User: The target is a NUDIX domain-containing protein from Glycomyces.

Target sequence: MSASEPPRPRTPSDPSAQAPADAAPTGPGTAPPRHPRFDRIAVTGTAACALITDPGGRVLLVKPVSRDEWGFVGGWVDRGETPHEGCAREIKEEIGLDLQVGALLVLDWIPGGRVVADPLTFYVFDGGVVEHPDSIHLRENEIEDFGFFPPDRARERSGEFNRERVGLALEARRTGRTVYQPHRR

Starting nanobody: EVQLLESGGGEVQPGGSLRLSCAASGFTISNQYMSWYRQAPGKQREWVSVIRDNGALHYAESVKGRFTISRDNAKNTLYLQMSSLRAEDTAVYYCVRLDIRDTDDEYRIRYYWGQGTLVTVKP

A model of the two together, with the target as the first chain:
């Protein structure tokens, strides 16, 4: 799983691990009461990550300190932000770049029990091309390494979910057509 | 063994100037990516400037026009000339070698950090 993976249920120092419900504010002012149907309808955790390449088409992967597998830059989407905003924030926090987050490439749905107890929705956005990789600097307490890898190498470094995401995201960027991928149990 | 030893830090008044030096050993700086980073108290490290293997220079927006990176290949020494210093420039400044591996199979960077030198700009 990538840096963009949903977190292991873990410490506050890993933004992808922190479920925000117990730490999040109730929101600005007075929020309306929760509709009663929310006890029975599906909800998912939300994560957002980015496909970023160099000019040669090599894929940016990061190695989180918390996991063995490499993955996309990204993390949990916090309450009060859109998935685009969360993706941009994670890019800035993890690799120090102010990139414009573009089109949605892959919407990846993961049932509960595969990664964490809750079901998850992953947004993979187009993060564009980084022309000067030497301007990347890592948030060292969360990310221990990064690299740009040709697509086949990037797939080999990735876990099962991210392996498919690499190919699907590159295809979506090339065709301009977003891919929806619901994983089954 | 790669070693980087910074010097030249100290206290300075706002608007003042300092020149930082970084003596390198265990490699030759002339064909390397060399960089300066800084870390203010309670903040993350931030990139300041880089000189690339081909001599191209780049600067963070916050220091552009005020700081100049250079190197003296005969002395194997990297410099950061700082002028028009501001209170927000107060930080520990690190000399950094970026050892870039750029092959058909991957682009990777290994970072070699100096010990740092403190620059204090009085409020």

Expert: All structures and binding changes here are computed predictions, not measurements.

User: Numbering each chain sequentially, true or false: mutating the binder's Glu106 to Asp would outperform the starting design.

Expert: False, it is predicted to do far worse. In CDR3, Glu106 forms a salt bridge with target Arg157, lies against Phe149 and makes a backbone hydrogen bond to Arg58. The variant has no reliable pose. Asp keeps the charge but is one carbon shorter, so reach probably matters.

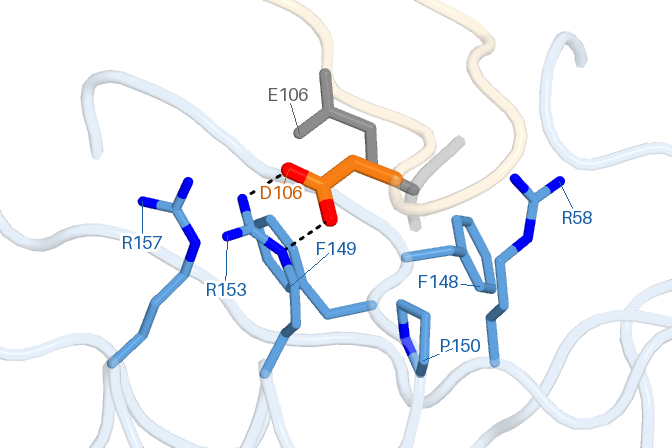
Glu106 (gray) to Asp (orange), with target residues including Arg58, Phe149 and Arg157 in blue. Dashes in these pictures mark polar contacts in a single prediction; some don't hold up in repeat predictions, and the text doesn't count them.

User: Is the binder's Thr103 to Phe favourable or unfavourable for binding?

Expert: Strongly unfavourable, as modelled. Thr103 in CDR3 makes a backbone hydrogen bond to target Arg58, and the variant cannot be placed with confidence. A bulky ring may disturb the loop's shape.

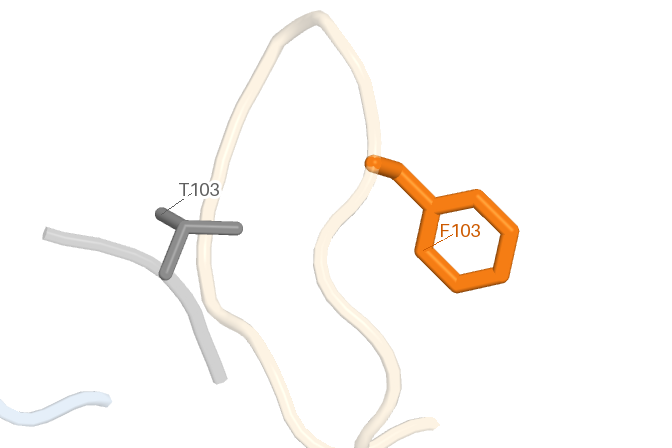
Thr103 to Phe, overlaid on the earlier design's pose.

User: Does the Asp105 to Gly variant retain less affinity than the current lead?

Expert: Yes, it is predicted to retain less. This CDR3 position loses its salt bridge to target Arg153 and takes over binder Thr103's backbone hydrogen bond to target Arg58. The binder gains contacts elsewhere, including a salt bridge from Glu106 to target Arg153, but these apparently do not compensate. Glycine may leave the loop too flexible.

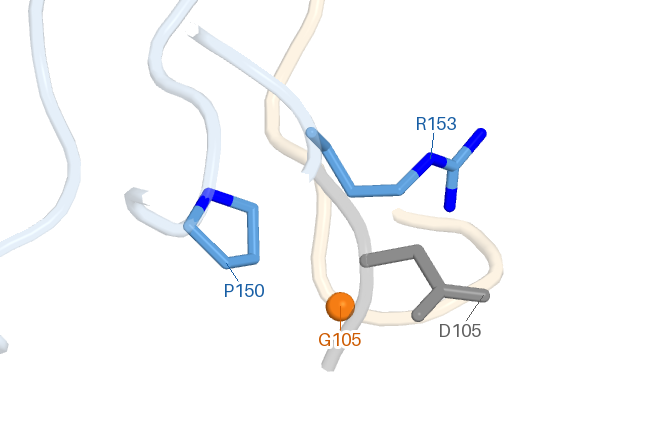
Asp105 to Gly, with target Pro150 and Arg153.

User: Compared with the current lead, does the Tyr107 to Glu variant bind better?

Expert: No, predicted binding declines sharply. Tyr107 in CDR3 rests against target Pro133 and Phe148 and pairs its backbone with that of Phe148. No convincing complex emerges with Glu, whose charge probably suits this nonpolar patch poorly.

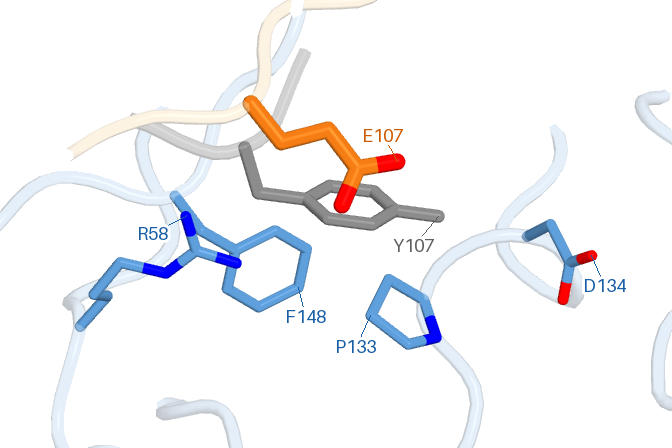
Tyr107 to Glu, with target Pro133, Asp134 and Phe148.

User: Before I order the Arg108 to Tyr variant, does that mutation hurt binding?

Expert: Yes, modelled binding suffers badly. Arg108 in CDR3 lies against target Trp70 and Phe149 and forms a salt bridge with Asp145, though it sits near the like-charged Arg157. Tyr gives no dependable pose, suggesting that the salt bridge and fit outweigh any repulsion.

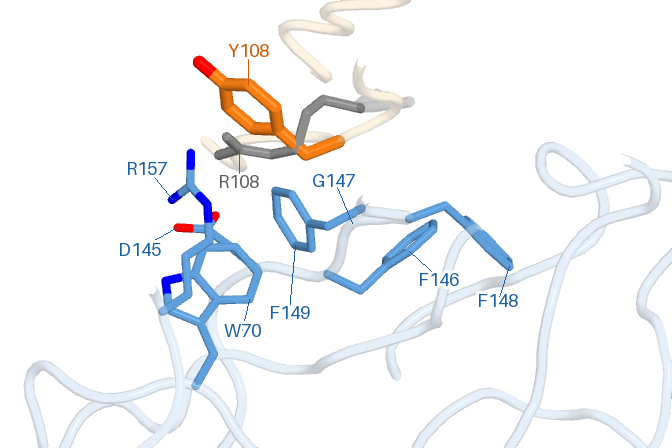
Arg108 to Tyr, with target Trp70, Asp145, Phe149 and Arg157.

User: True or false: the Asp105 to Tyr variant would outperform the current lead.

Expert: False, it is expected to fall far behind. Tyr cannot reproduce the salt bridge to target Arg153, and the binder's placement becomes uncertain. The ring may be too bulky here.

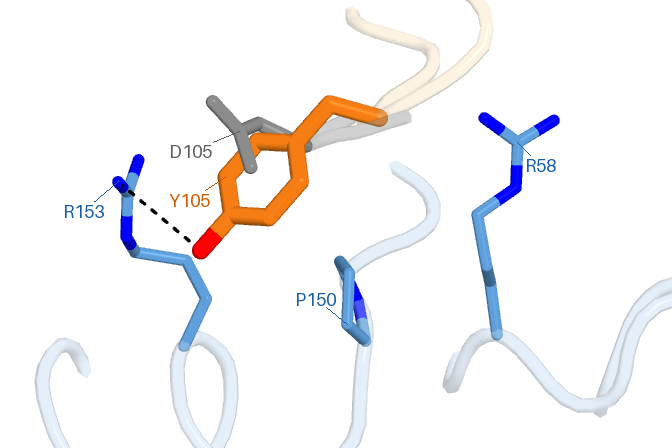
Asp105 to Tyr, with target Arg58, Pro150 and Arg153.

User: State whether the binder's Asp104 to Val is favourable or unfavourable.

Expert: Very unfavourable in the prediction. Asp104 in CDR3 only grazes target Pro150, so its contacts do not explain why the variant lacks a reliable pose. An effect on loop conformation is possible.

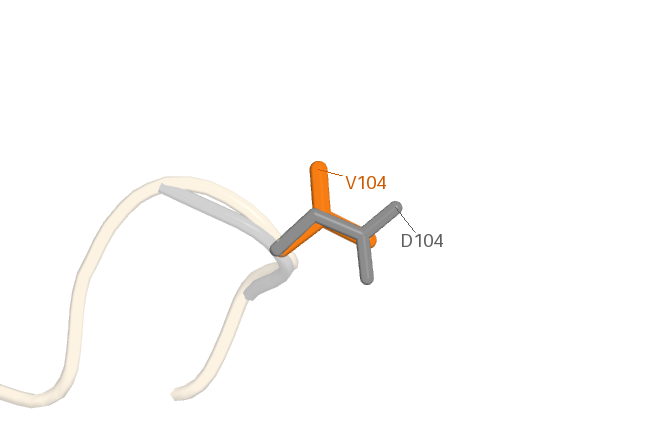
Close-up of the binder's Asp104 to Val.

User: Does the Tyr107 to Trp variant hold less affinity than the current lead?

Expert: Yes, its predicted affinity is much lower. Trp is still aromatic, yet no trustworthy pose results. Its larger double ring may not fit where Tyr meets target Pro133 and Phe148.

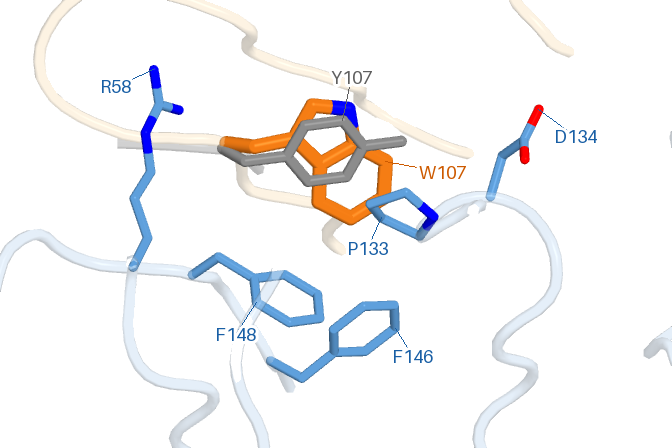
Tyr107 to Trp, with target Pro133, Phe146 and Phe148.

User: Does the binder's Tyr107 to Thr improve on the current lead?

Expert: No, computed binding drops steeply, leaving no clear docking arrangement. Thr is probably too short to cover target Pro133 and Phe148. Together with Glu and Trp, this suggests that the site favours tyrosine's size and shape.

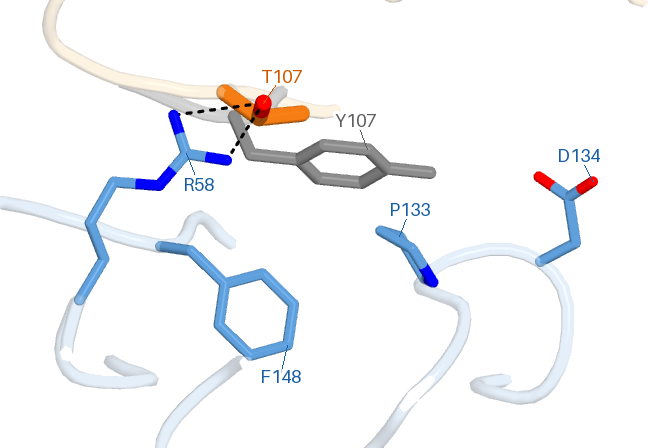
Tyr107 to Thr, with target Pro133, Asp134 and Phe148.

User: Before the Tyr111 to Thr variant goes on the order sheet, does its binding suffer?

Expert: Yes, severely, according to the prediction. Tyr111 in CDR3 hydrogen bonds to the backbone of target Ile136 and leans on Phe146. The variant has no credible pose, and Thr likely reaches neither partner.

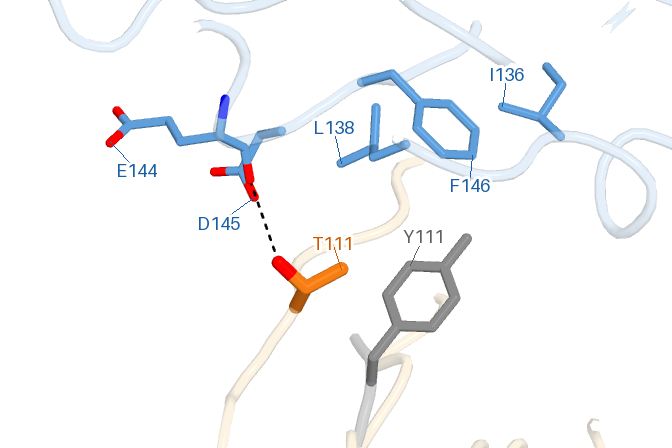
Tyr111 to Thr, with target Ile136, Leu138 and Phe146.

User: True or false: the Asp105 to Gln variant would outperform the current lead.

Expert: True, it is predicted to bind better and becomes the current lead. The salt bridge to target Arg153 gives way to light contact with Phe149, Pro150 and Arg153, which does not readily explain the gain. Charge appears dispensable here, and Gln may offer a polar side chain without glycine's looseness or tyrosine's bulk.

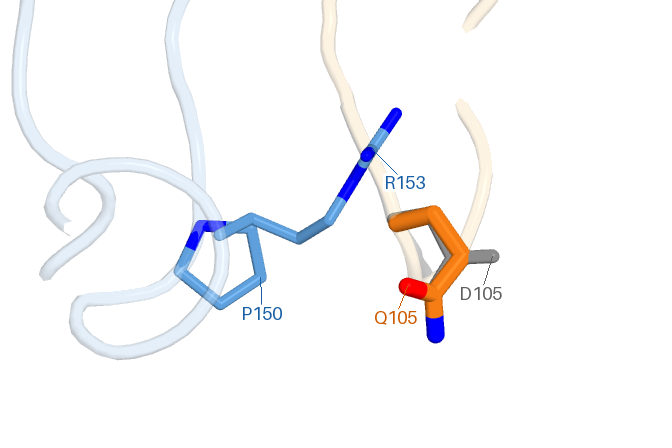
Asp105 to Gln, with target Pro150 and Arg153.

User: With Gln105 carried forward, is the binder's Arg52 to His favourable or unfavourable?

Expert: Markedly unfavourable, as computed. Arg52 in CDR2 presses against target His132 and Asp134 and forms a salt bridge with the latter, whereas His merely brushes Asp134. Binder Ile109 also loses its contact with that aspartate, while binder Tyr111 gains one with target Leu138. Being shorter and mostly uncharged, His probably cannot replace the ion pair.

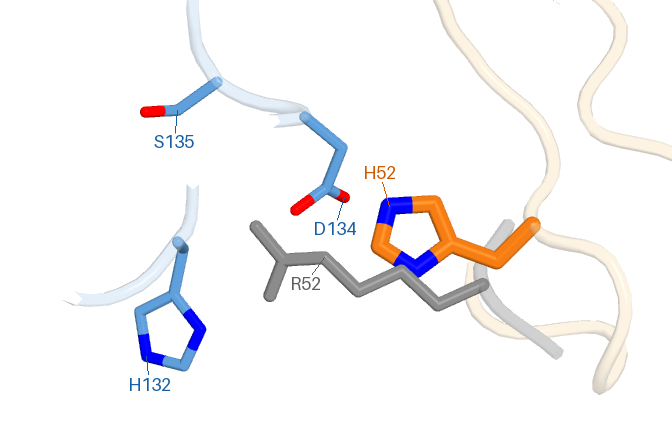
Arg52 to His, with target His132, Asp134 and Ser135.

User: Does the Arg52 to Gly variant retain less affinity than the current lead?

Expert: Yes, it is expected to retain far less, and it cannot be docked reliably. Gly has no side chain to meet target His132 or Asp134, again pointing to a need for arginine's length and charge.

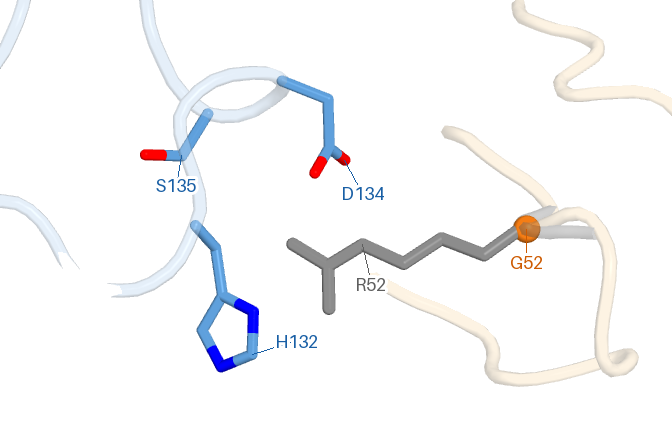
Arg52 to Gly, overlaid on the earlier design's pose, with target His132, Asp134 and Ser135.

User: Against the current lead, does the Val50 to Ile variant show improved binding?

Expert: Yes, predicted binding improves, and this becomes the current lead. Val50 in CDR2 hardly reaches target Asp134, while Ile sits against it. The extra carbon plausibly fills a small gap while preserving valine's branched shape.

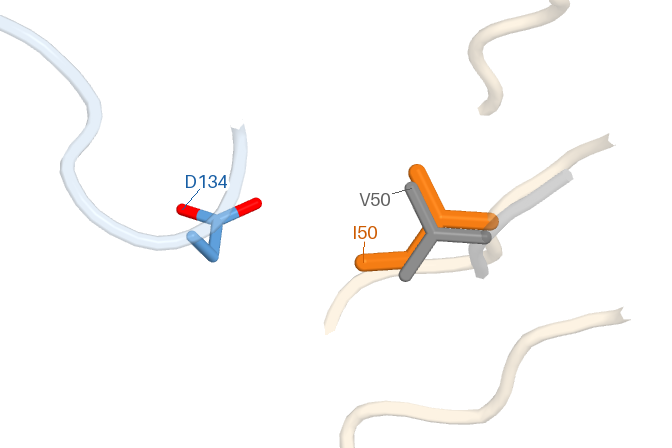
Val50 to Ile, with target Asp134.

User: Keeping Ile50 and Gln105, would the binder's Tyr111 to Phe hurt binding?

Expert: Yes, modelled binding suffers greatly, with no dependable pose. In the current lead, Tyr111 only skims target Ile136 and Phe146, so the contacts do not account for such a loss. Phe lacks just the hydroxyl, hinting that the hydrogen bond seen in the starting design may still matter.

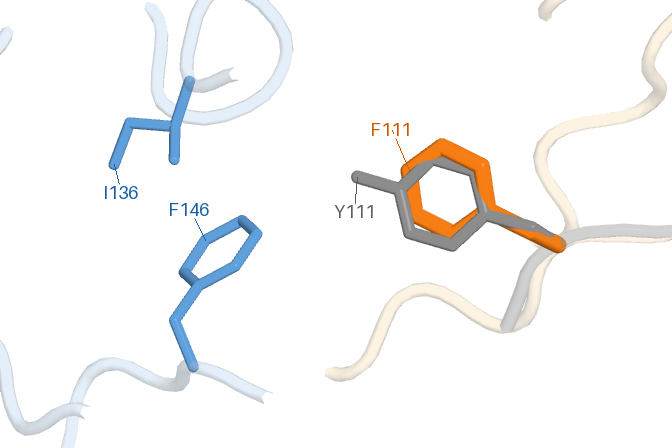
Tyr111 to Phe, overlaid on the earlier design's pose, with target Ile136 and Phe146.

User: True or false: the Tyr111 to Trp variant would outperform the current lead.

Expert: False, the two are predicted to roughly tie, so Tyr stays. Trp makes fuller contact with target Phe146, without a clear benefit. Unlike Thr or Phe, both Tyr and Trp combine a ring with a hydrogen bond donor, which may be why either serves.

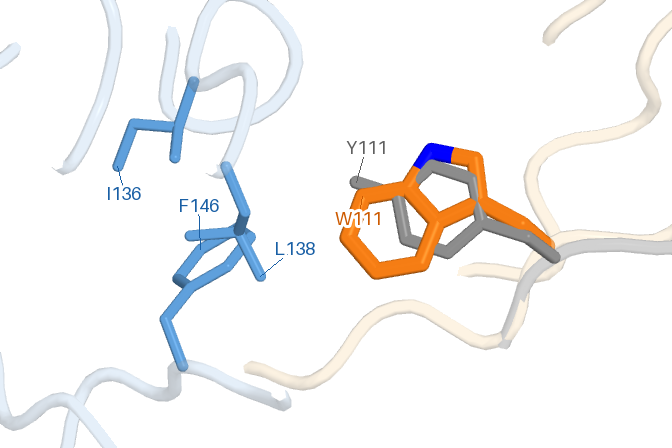
Tyr111 to Trp, with target Ile136, Leu138 and Phe146.

User: Which design is best overall?

Expert: The nanobody carrying Val50 to Ile and Asp105 to Gln. It is predicted to bind far better than the start, with moderate confidence in its interface.

Final sequence: EVQLLESGGGEVQPGGSLRLSCAASGFTISNQYMSWYRQAPGKQREWVSIIRDNGALHYAESVKGRFTISRDNAKNTLYLQMSSLRAEDTAVYYCVRLDIRDTDQEYRIRYYWGQGTLVTVKP

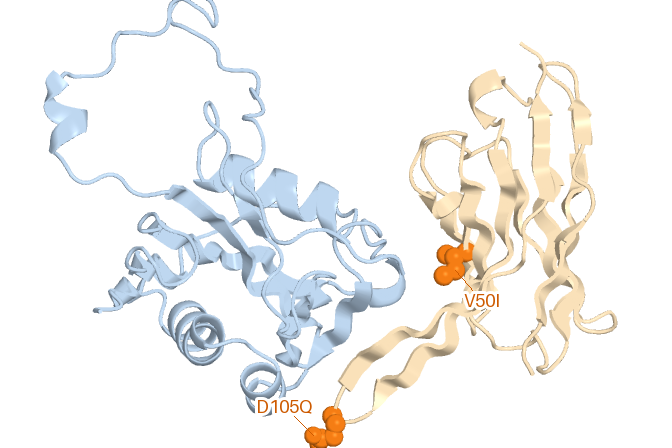
The final complex, with the target pale blue, the binder pale orange, and binder Ile50 and Gln105 as orange spheres.

User: What does this target want from a binder?

Expert: The predictions favour a closely fitted CDR3 along the target strand from Asp145 to Phe149. On the binder, that means a long acidic side chain at 106 for target Arg157, Tyr at 107 for target Pro133 and Phe148, and Arg at 108 for target Asp145 and Trp70. Position 111 accepts Tyr or Trp. Position 105 does best with Gln, which hydrogen bonds to target Arg153 in the final model.

Around target Asp134, they favour Arg at binder position 52 for the salt bridge and Ile at 50 for packing. The binder's framework also contacts target His137 through Tyr37 and Trp47, and target Glu140 through Arg45, though no variant tests these.

The predictions argue against shortening binder Glu106 or Arg52, replacing Tyr107 or Arg108, and putting Thr or Phe at 111. They also disfavour Phe at 103, Val at 104, and Gly or Tyr at 105, a stretch that seems to prefer modestly sized polar side chains even where it makes little contact.